# Designing a nanobody against a Clostridium sensor histidine kinase

The target is a sensor histidine kinase from Clostridium, possibly a single domain of it.

Target sequence: MNNIQELIHTLRAQRHDFNNHISCIYGLLKTGEINVAKEYSEKLASKTSEINTILNIDIPIIAALLNFKLSIAKERKIELYIDINLPKDIKIDPVNISILLGNALDNAIEACENIADGNKFIRIKMYIEKVHLIIKITNTTNRAKQEGTEEHKTTHPDKENHGFGLENINYIVNKYDGLIQIEEKENLFILNIALLIK

Starting nanobody, numbered sequentially rather than by an antibody scheme: QVQLQESGGGLVQAGGSLRLSCAASGRISDFNRVGWYRQAPGKERELVATINRVDEADYADSVRGRFTIARDNAKNTVYLQMNSLNPEDTAVYYCNALKLVMDTLESYHYWGQGTQVTVSS

This is the structural model for those sequences.
Amino acid sequence: MNNIQELIHTLRAQRHDFNNHISCIYGLLKTGEINVAKEYSEKLASKTSEINTILNIDIPIIAALLNFKLSIAKERKIELYIDINLPKDIKIDPVNISILLGNALDNAIEACENIADGNKFIRIKMYIEKVHLIIKITNTTNRAKQEGTEEHKTTHPDKENHGFGLENINYIVNKYDGLIQIEEKENLFILNIALLIK
Amino acid sequence: QVQLQESGGGLVQAGGSLRLSCAASGRISDFNRVGWYRQAPGKERELVATINRVDEADYADSVRGRFTIARDNAKNTVYLQMNSLNPEDTAVYYCNALKLVMDTLESYHYWGQGTQVTVSS
Repeated sequence: MNNIQELIHTLRAQRHDFNNHISCIYGLLKTGEINVAKEYSEKLASKTSEINTILNIDIPIIAALLNFKLSIAKERKIELYIDINLPKDIKIDPVNISILLGNALDNAIEACENIADGNKFIRIKMYIEKVHLIIKITNTTNRAKQEGTEEHKTTHPDKENHGFGLENINYIVNKYDGLIQIEEKENLFILNIALLIK
Repeated sequence: QVQLQESGGGLVQAGGSLRLSCAASGRISDFNRVGWYRQAPGKERELVATINRVDEADYADSVRGRFTIARDNAKNTVYLQMNSLNPEDTAVYYCNALKLVMDTLESYHYWGQGTQVTVSS
């Protein structure tokens, strides 16, 4: 499932009026009604202000994506642990980071929802280490497997990979000269990503 | 352990063309980015062109529009097509491959031995 299809599905299932809000804001901006668009946006943001206050992220599109996914996870009784430390002027297109995060979080939420009995949590770590952006997403899962990562799956998705979200993630990883590695431990799924920053 | 071998250099008249090749001993698709650098006498080595795993290419301003980089994963080869050459393109051209290692998060550059390109006026 590609990121666009997953986003459309999620929006239809969760927040049907989200598209109406986006269309209104876009129309106001397009006709030059900047102050009206600002007031409208501020009213919408106050409905999620508690989440925005907790997330200290200086990149608006990433913050908006995470607030949306946090709302979904909270409805699904999934605990979230967020540890994000990004500079304001990161040299990776924030849209691509948001697509990557959106696909990874959708997969993590789906895996948590498949847990019949046990803890449901998602941990997100993002930080800069030297010349790399590090993204680590850990979620609980039903899969108590002993099989670790396979080498072709860490560089991944080749012809044997059947996940739409992983294809989208891998494309972005390769675009930024990066690596992807999947680890599976008992009831945990760990997605490790490194992207090269110019 | 991975070895890169350039070929296709030589002497060419201004306005002419050359095609450089770089053969890799391993799988070239294992590298995050491959490309070409050059070093003219008395100058520092400079980037010429690179290409990533999704075939997006980056070029130095001085060669944009005249040079084209391409990768052939089946032949484990990187090509640099150089058109409209001028004497300022005279240099030793080096093949380069970049590999990121997850365990250390370090980027390693592998270099060929270089091939001489000389453009006469």

Every structure and effect described here is a computed prediction, plausible but untested by experiment.

## CDR2 and its neighboring loops

The first mutant combines R53G and L100G. In the binder, Arg53 of CDR2 hydrogen-bonds to the target's Asn174, while Leu100 of CDR3 rests against the target's His132, Gly178 and Leu179. The modelled interaction is essentially unchanged, so the starting design remains the parent sequence. The two glycines only graze Asn174 and Leu179, respectively. The contacts do not explain why losing so much costs so little.

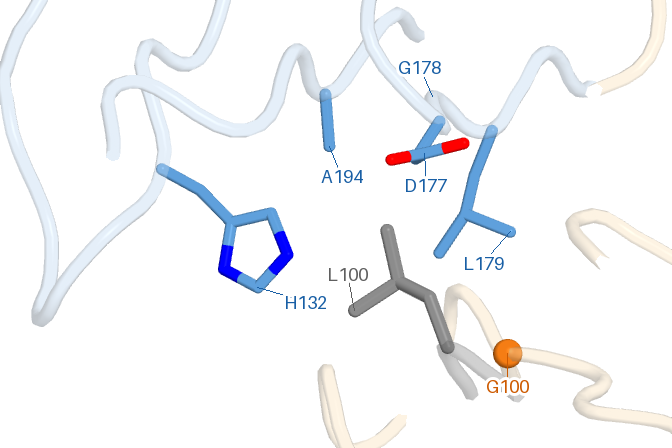
Close-up of L100G near the target's His132, Gly178 and Leu179, with the old side chain gray, the new one orange and target residues blue. Dashes in these pictures mark polar contacts in a single prediction; only those that persist from model to model count as bonds in the text.

R53H and V54Y alter adjacent CDR2 positions. Arg53 touches the target's Asn174, and Val54 nestles against the helix bearing Tyr171, Asn174 and Lys175. The pair is computed to be strongly unfavorable. No reliable binding arrangement emerges. Two rings may be hard to fit against this helix, though either edit alone could be responsible.

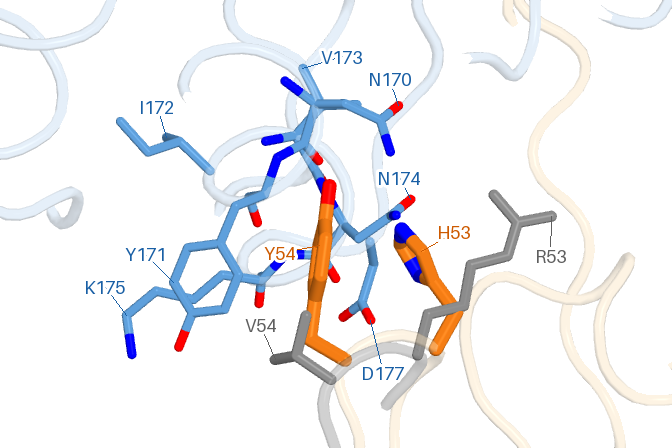
V54Y and R53H overlaid on the parent's pose, near the target's Tyr171, Asn174 and Lys175.

Next come R33D in CDR1 and D58A in CDR2. Arg33 forms a salt bridge with the target's Asp177 and lies near its like-charged Lys198, which the binder's Asp58 brushes. These edits are predicted to diminish binding greatly, and the nanobody's placement becomes uncertain. A likely cause is the charge reversal, which would replace attraction to Asp177 with repulsion.

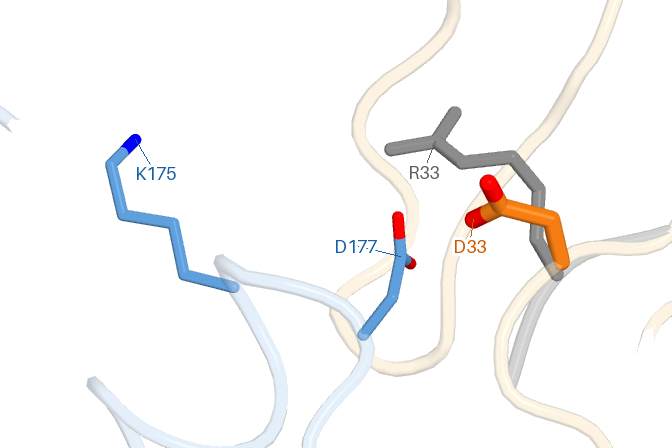
R33D overlaid on the parent's pose, with the target's Lys175 and Asp177.

R53S and L100S put serines where Arg53 meets the target's Asn174 and Leu100 meets its His132, Gly178 and Leu179. The mutant underperforms in silico, with no dependable pose. Since glycines are tolerated at the same positions, lost bulk alone is a poor explanation. A hydroxyl may be unwelcome beside the greasy Leu179.

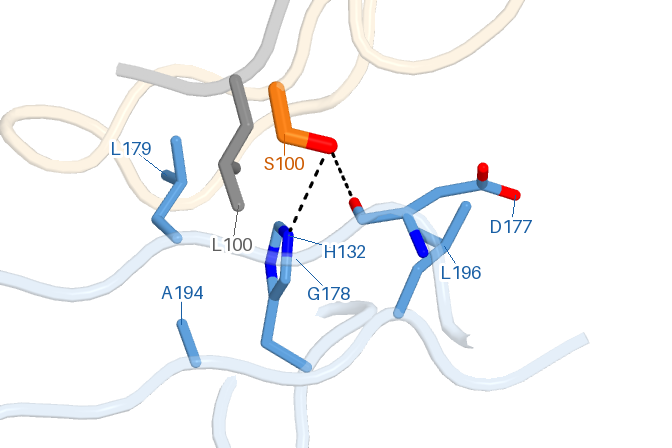
L100S among the target's His132, Gly178, Leu179 and Ala194.

## CDR3 and the target's strands

M102G and L105N both change CDR3. Met102 lies across the target's Leu179, Ile180, Gln181, Asn192 and Ala194, and Leu105 touches its Ile134. The modelled interaction gets weaker. Gly102 retains only faint contact with Leu179 and Gln181, while the backbone of Asn105 hydrogen-bonds to the target's His132. That bond probably cannot repay the lost nonpolar contact.

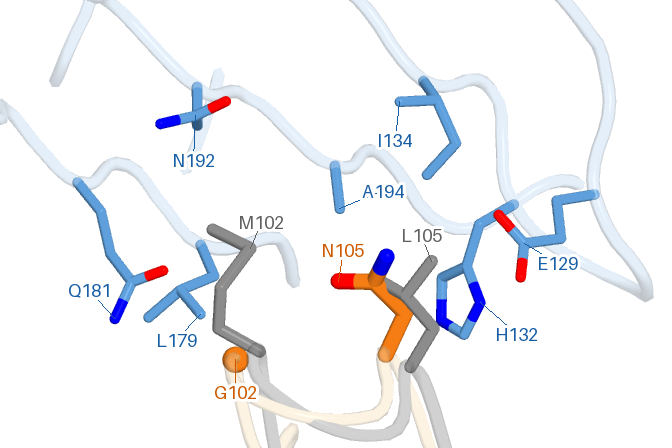
M102G and L105N with the target's His132, Ile134, Leu179 and Gln181.

## The polar contacts of CDR1 and CDR2

R53K and K99R exchange one positive residue for another at two sites. Arg53 hydrogen-bonds to the target's Asn174, whereas Lys99 in CDR3 has no lasting contact. The predicted effect is neutral, and the edits are not kept. Lys53 still leans on Asn174 without the hydrogen bond, and Arg99 stays clear of the target. That bond therefore seems dispensable.

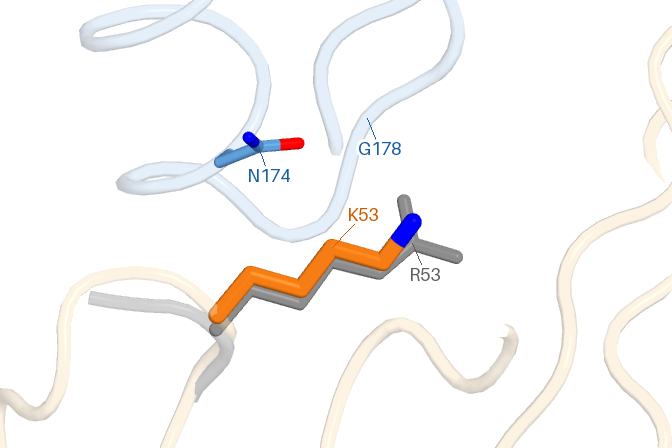
R53K beside the target's Asn174 and Gly178.

E56S and D58N remove two negative charges from CDR2. Glu56 makes a salt bridge with the target's Lys175, and Asp58 lightly touches its Lys198. The change is computed to be unfavorable. Neither new residue keeps a stable contact, although the binder's Asn52 gains a hydrogen bond to the target's Asp177. Losing charge complementarity with the lysines is the likely cost.

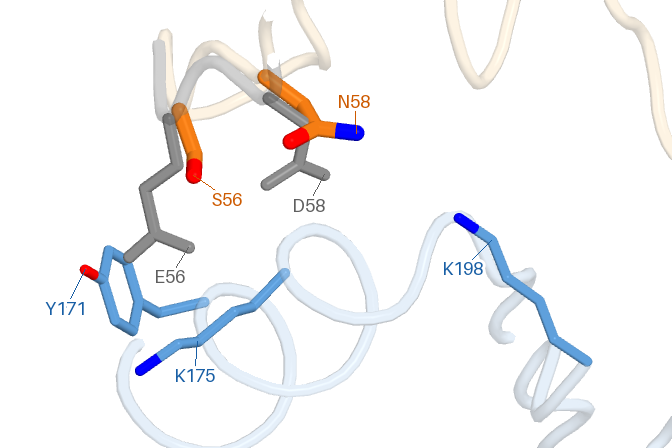
E56S and D58N with the target's Tyr171, Lys175 and Lys198.

R33H and L105F replace the binder's salt-bridge partner for the target's Asp177 and its contact with the target's Ile134. The predicted effect is negative, and the complex has no well-defined arrangement. Histidine is shorter than arginine and mostly uncharged, so it would be a poor partner for Asp177. Phenylalanine might also crowd the strand surface.

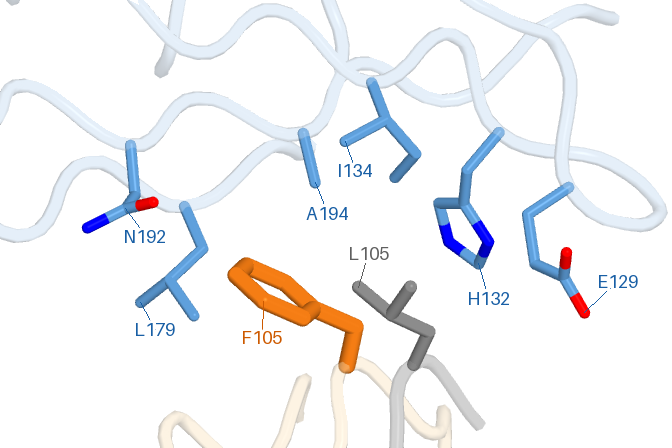
L105F near the target's His132, Ile134 and Leu179.

N32S and N52Y change two asparagines that bond to the target's backbone, Asn32 of CDR1 at Asp177 and Gly178, and Asn52 of CDR2 at Lys175. The modelled interaction gets much weaker, leaving no trustworthy pose. Serine may be too short to reach, or tyrosine too large for a site so near the backbone.

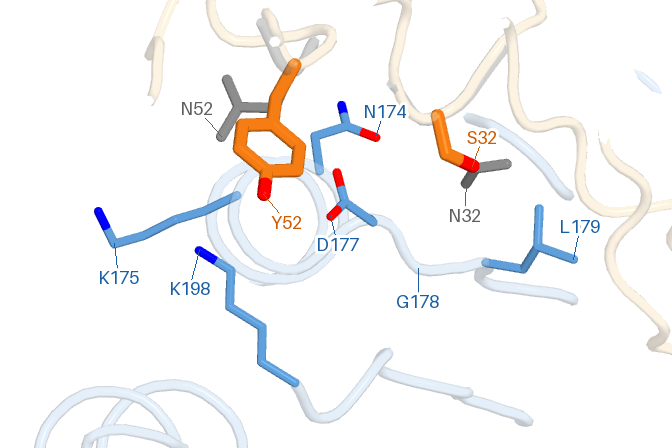
N52Y and N32S overlaid on the parent's pose, near the target's Lys175, Asp177 and Gly178.

## The Asp177 loop and the surfaces beside it

N32Q lengthens the amide that bonds to the backbone of the target's Asp177 and Gly178, and L105T shortens the side chain touching its Ile134. This mutant outperforms in silico and becomes the parent sequence. Gln32 lies against both loop residues and hydrogen-bonds to the Gly178 backbone, while Thr105 keeps the Ile134 contact. Elsewhere, the binder's Glu106 gains a salt bridge with the target's Lys130, and its Asn52 loses the bond to Lys175. A small shift of CDR3 that permits the new charge pair may explain the gain.

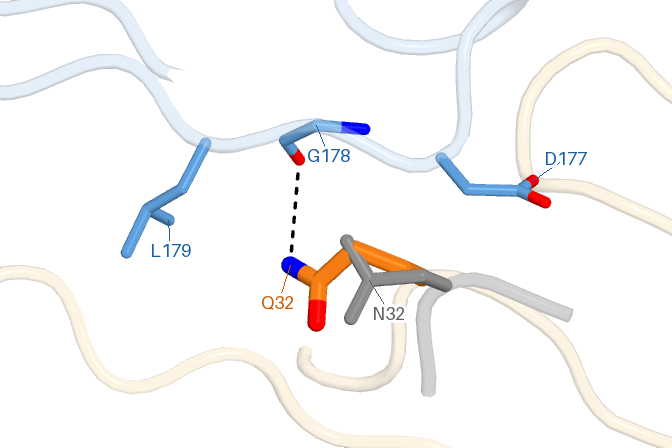
N32Q beside the target's Asp177, Gly178 and Leu179.

R53Y is paired with D103E. Arg53 contacts the target's Asn174, while Asp103 in CDR3 has no consistent partner. Together they are predicted to diminish binding sharply, and the nanobody cannot be placed with confidence. As with histidine, a rigid ring at position 53 may fit poorly where a flexible chain, or none, is accepted.

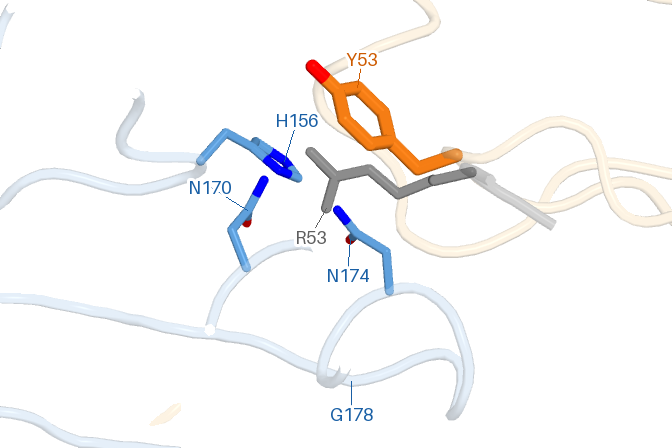
R53Y near the target's His156, Asn170 and Asn174.

Q32N restores the original asparagine where Gln32 meets the target's Asp177 and Gly178, and L98A trims a CDR3 residue with no regular contact. Predicted binding hardly moves, and the parent sequence stands. Asn32 recovers both backbone hydrogen bonds, while Ala98 stays out of contact. Either amide seems to serve, which suggests that the earlier gain does not depend on glutamine.

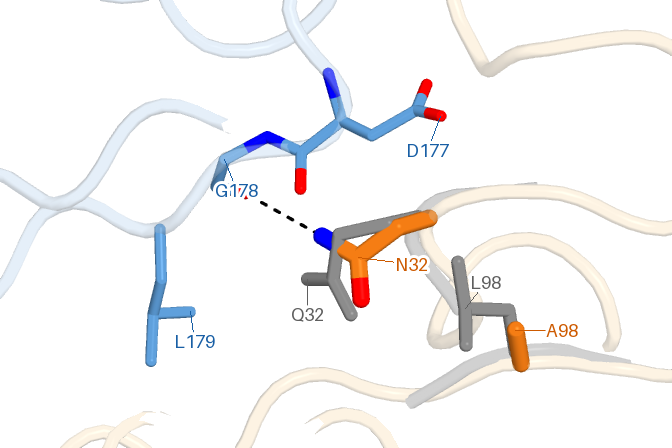
Q32N and L98A with the target's Asp177, Gly178 and Leu179.

R53K returns, now with L98K. Arg53 hydrogen-bonds to the target's Asn174, and Leu98 has no steady partner. The combination is computed to be favorable, and both edits enter the parent sequence. Lys53 stays against Asn174, and Lys98 just reaches the target's Asp177 and Leu196. Because R53K accompanies no change when paired with K99R, the extra positive charge near Asp177 is the likelier contributor, though it is not tested alone.

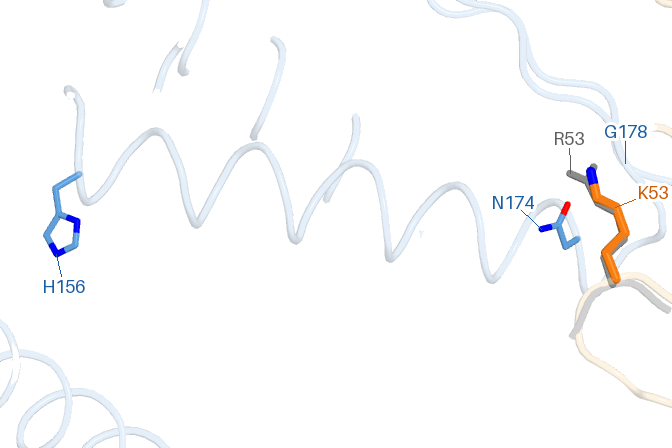
R53K with the target's His156, Asn174 and Gly178.

## The Leu179 patch and the flanking charges

L100F enlarges the side chain touching the target's His132, Gly178 and Leu179, and D103E lengthens an acid that makes no sustained contact. The pair is predicted to boost binding and is carried forward. Phe100 sits against His132, Leu179 and Ala194, while Glu103 skims the target's Gln181. The ring plausibly covers this largely nonpolar patch more fully. D103E also occurs in the much weaker R53Y mutant, which points toward phenylalanine here and tyrosine there without isolating either.

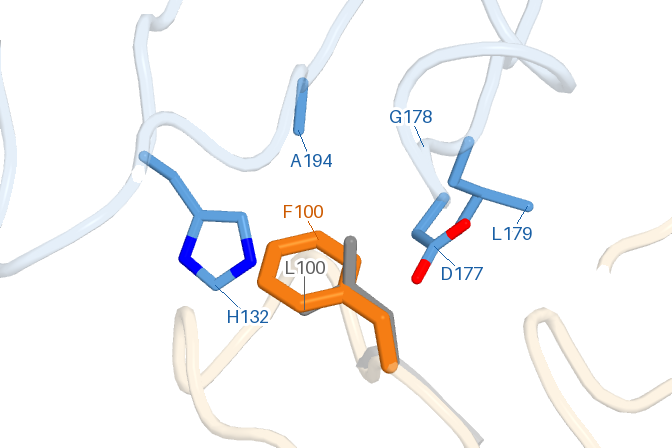
L100F against the target's His132, Leu179 and Ala194.

R33F and E56N replace two charged binder residues, Arg33 paired with the target's Asp177 and Glu56 paired with its Lys175. The predicted effect is strongly negative, with no credible docking arrangement. Neither replacement can form a salt bridge, which probably explains the loss. Even with Lys98 nearby, these charge pairs seem hard to spare together.

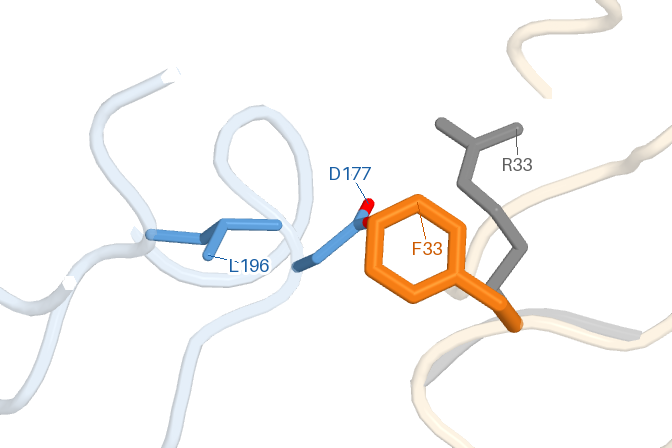
R33F overlaid on the parent's pose, near the target's Asp177 and Leu196.

K53I and F100E change Lys53, which leans on the target's Asn174, and Phe100, which covers its His132, Leu179 and Ala194. This mutant underperforms by a wide margin in silico, and its pose is unresolved. Glutamate would put a negative charge on a greasy surface not far from the target's Asp177. Branched isoleucine may add a poor fit at the helix.

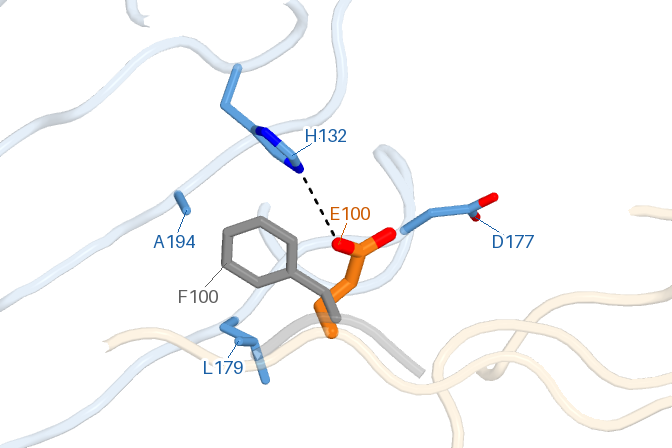
F100E near the target's His132, Asp177, Leu179 and Ala194.

F100N and M102R make two nonpolar CDR3 residues polar. Phe100 touches the target's His132, Leu179 and Ala194, and in this parent Met102 spans its Leu179, Gln181, Asn192, Ile193 and Ala194. The edits are computed to be highly unfavorable. Asn100 hydrogen-bonds to the backbone of the target's Asp177 and Gly178, but Arg102 finds no lasting partner.

Other contacts shift too. The binder's Glu103 settles on the target's Gln181, and its Thr105 moves from Glu129 to His132. Binder residues Gln32 and Val54 lose contact with Gly178 and Asn174, respectively. New hydrogen bonds apparently cannot replace nonpolar coverage of the strands.

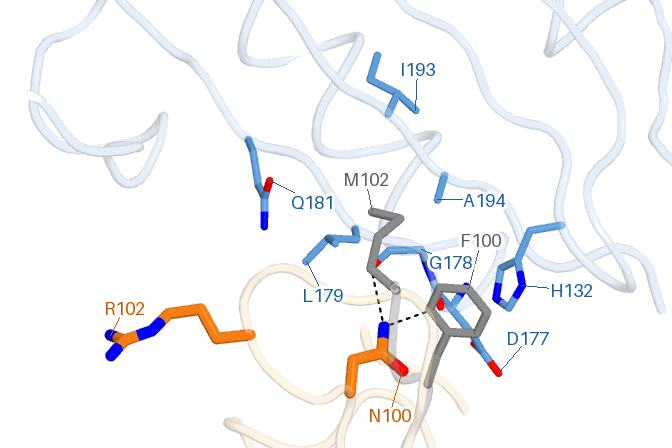
F100N and M102R with the target's Asp177, Gly178, Leu179 and Ala194.

E56V removes the acid paired with the target's Lys175, and T105S takes a methyl group from the residue now resting on its Glu129. The modelled interaction gets far weaker, and no convincing pose remains. The lost salt bridge is the likelier cause, since every mutant that replaces Glu56 fares worse, though each carries a second edit.

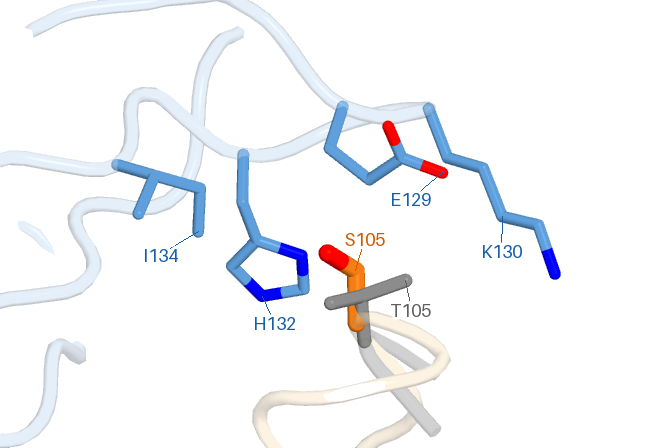
T105S near the target's Glu129, Lys130, His132 and Ile134.

## The whole interface

The best design is the parent sequence reached with L100F and D103E, which also carries N32Q, R53K, L98K and L105T. It far outperforms the starting nanobody in silico, and its interface is predicted with confidence.

Best sequence: QVQLQESGGGLVQAGGSLRLSCAASGRISDFQRVGWYRQAPGKERELVATINKVDEADYADSVRGRFTIARDNAKNTVYLQMNSLNPEDTAVYYCNAKKFVMETTESYHYWGQGTQVTVSS

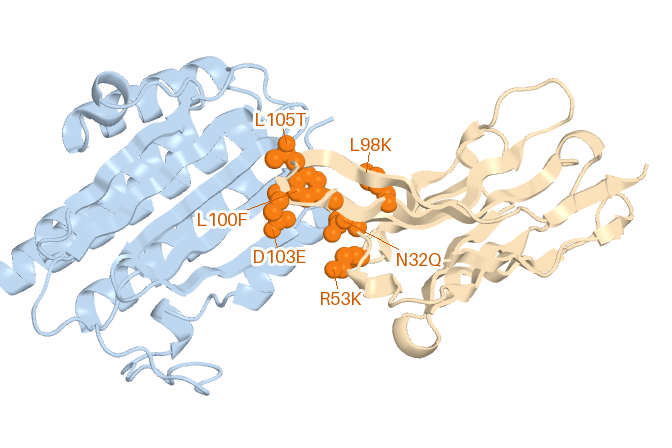
The complete complex, with the target pale blue, the binder pale orange and side chains that differ from the start shown as orange spheres.

The predictions favor a nonpolar CDR3 center, with Phe100 and Met102 covering the target's strands around Leu179 and Ala194. Around it they favor complementary charges. In the best design, the binder's Arg33 and Lys98 both form salt bridges with the target's Asp177, Glu56 pairs with its Lys175, and Glu106 pairs with its Lys130.

Along the target's helix and adjoining loop, the modelled preference is for an amide at binder position 32 and a flexible lysine or arginine at 53. Compact Val54 is retained against the helix, as is Asn52, which again bonds to the target's Lys175 backbone in the best design. Threonine suits position 105, beside the target's Glu129.

Because the edits come in pairs, individual preferences remain inferences. With that limit, the predictions argue against removing the charges at binder positions 33 and 56, placing rings at 52 to 54, shrinking Met102, or putting polar or charged side chains at 100 and 102.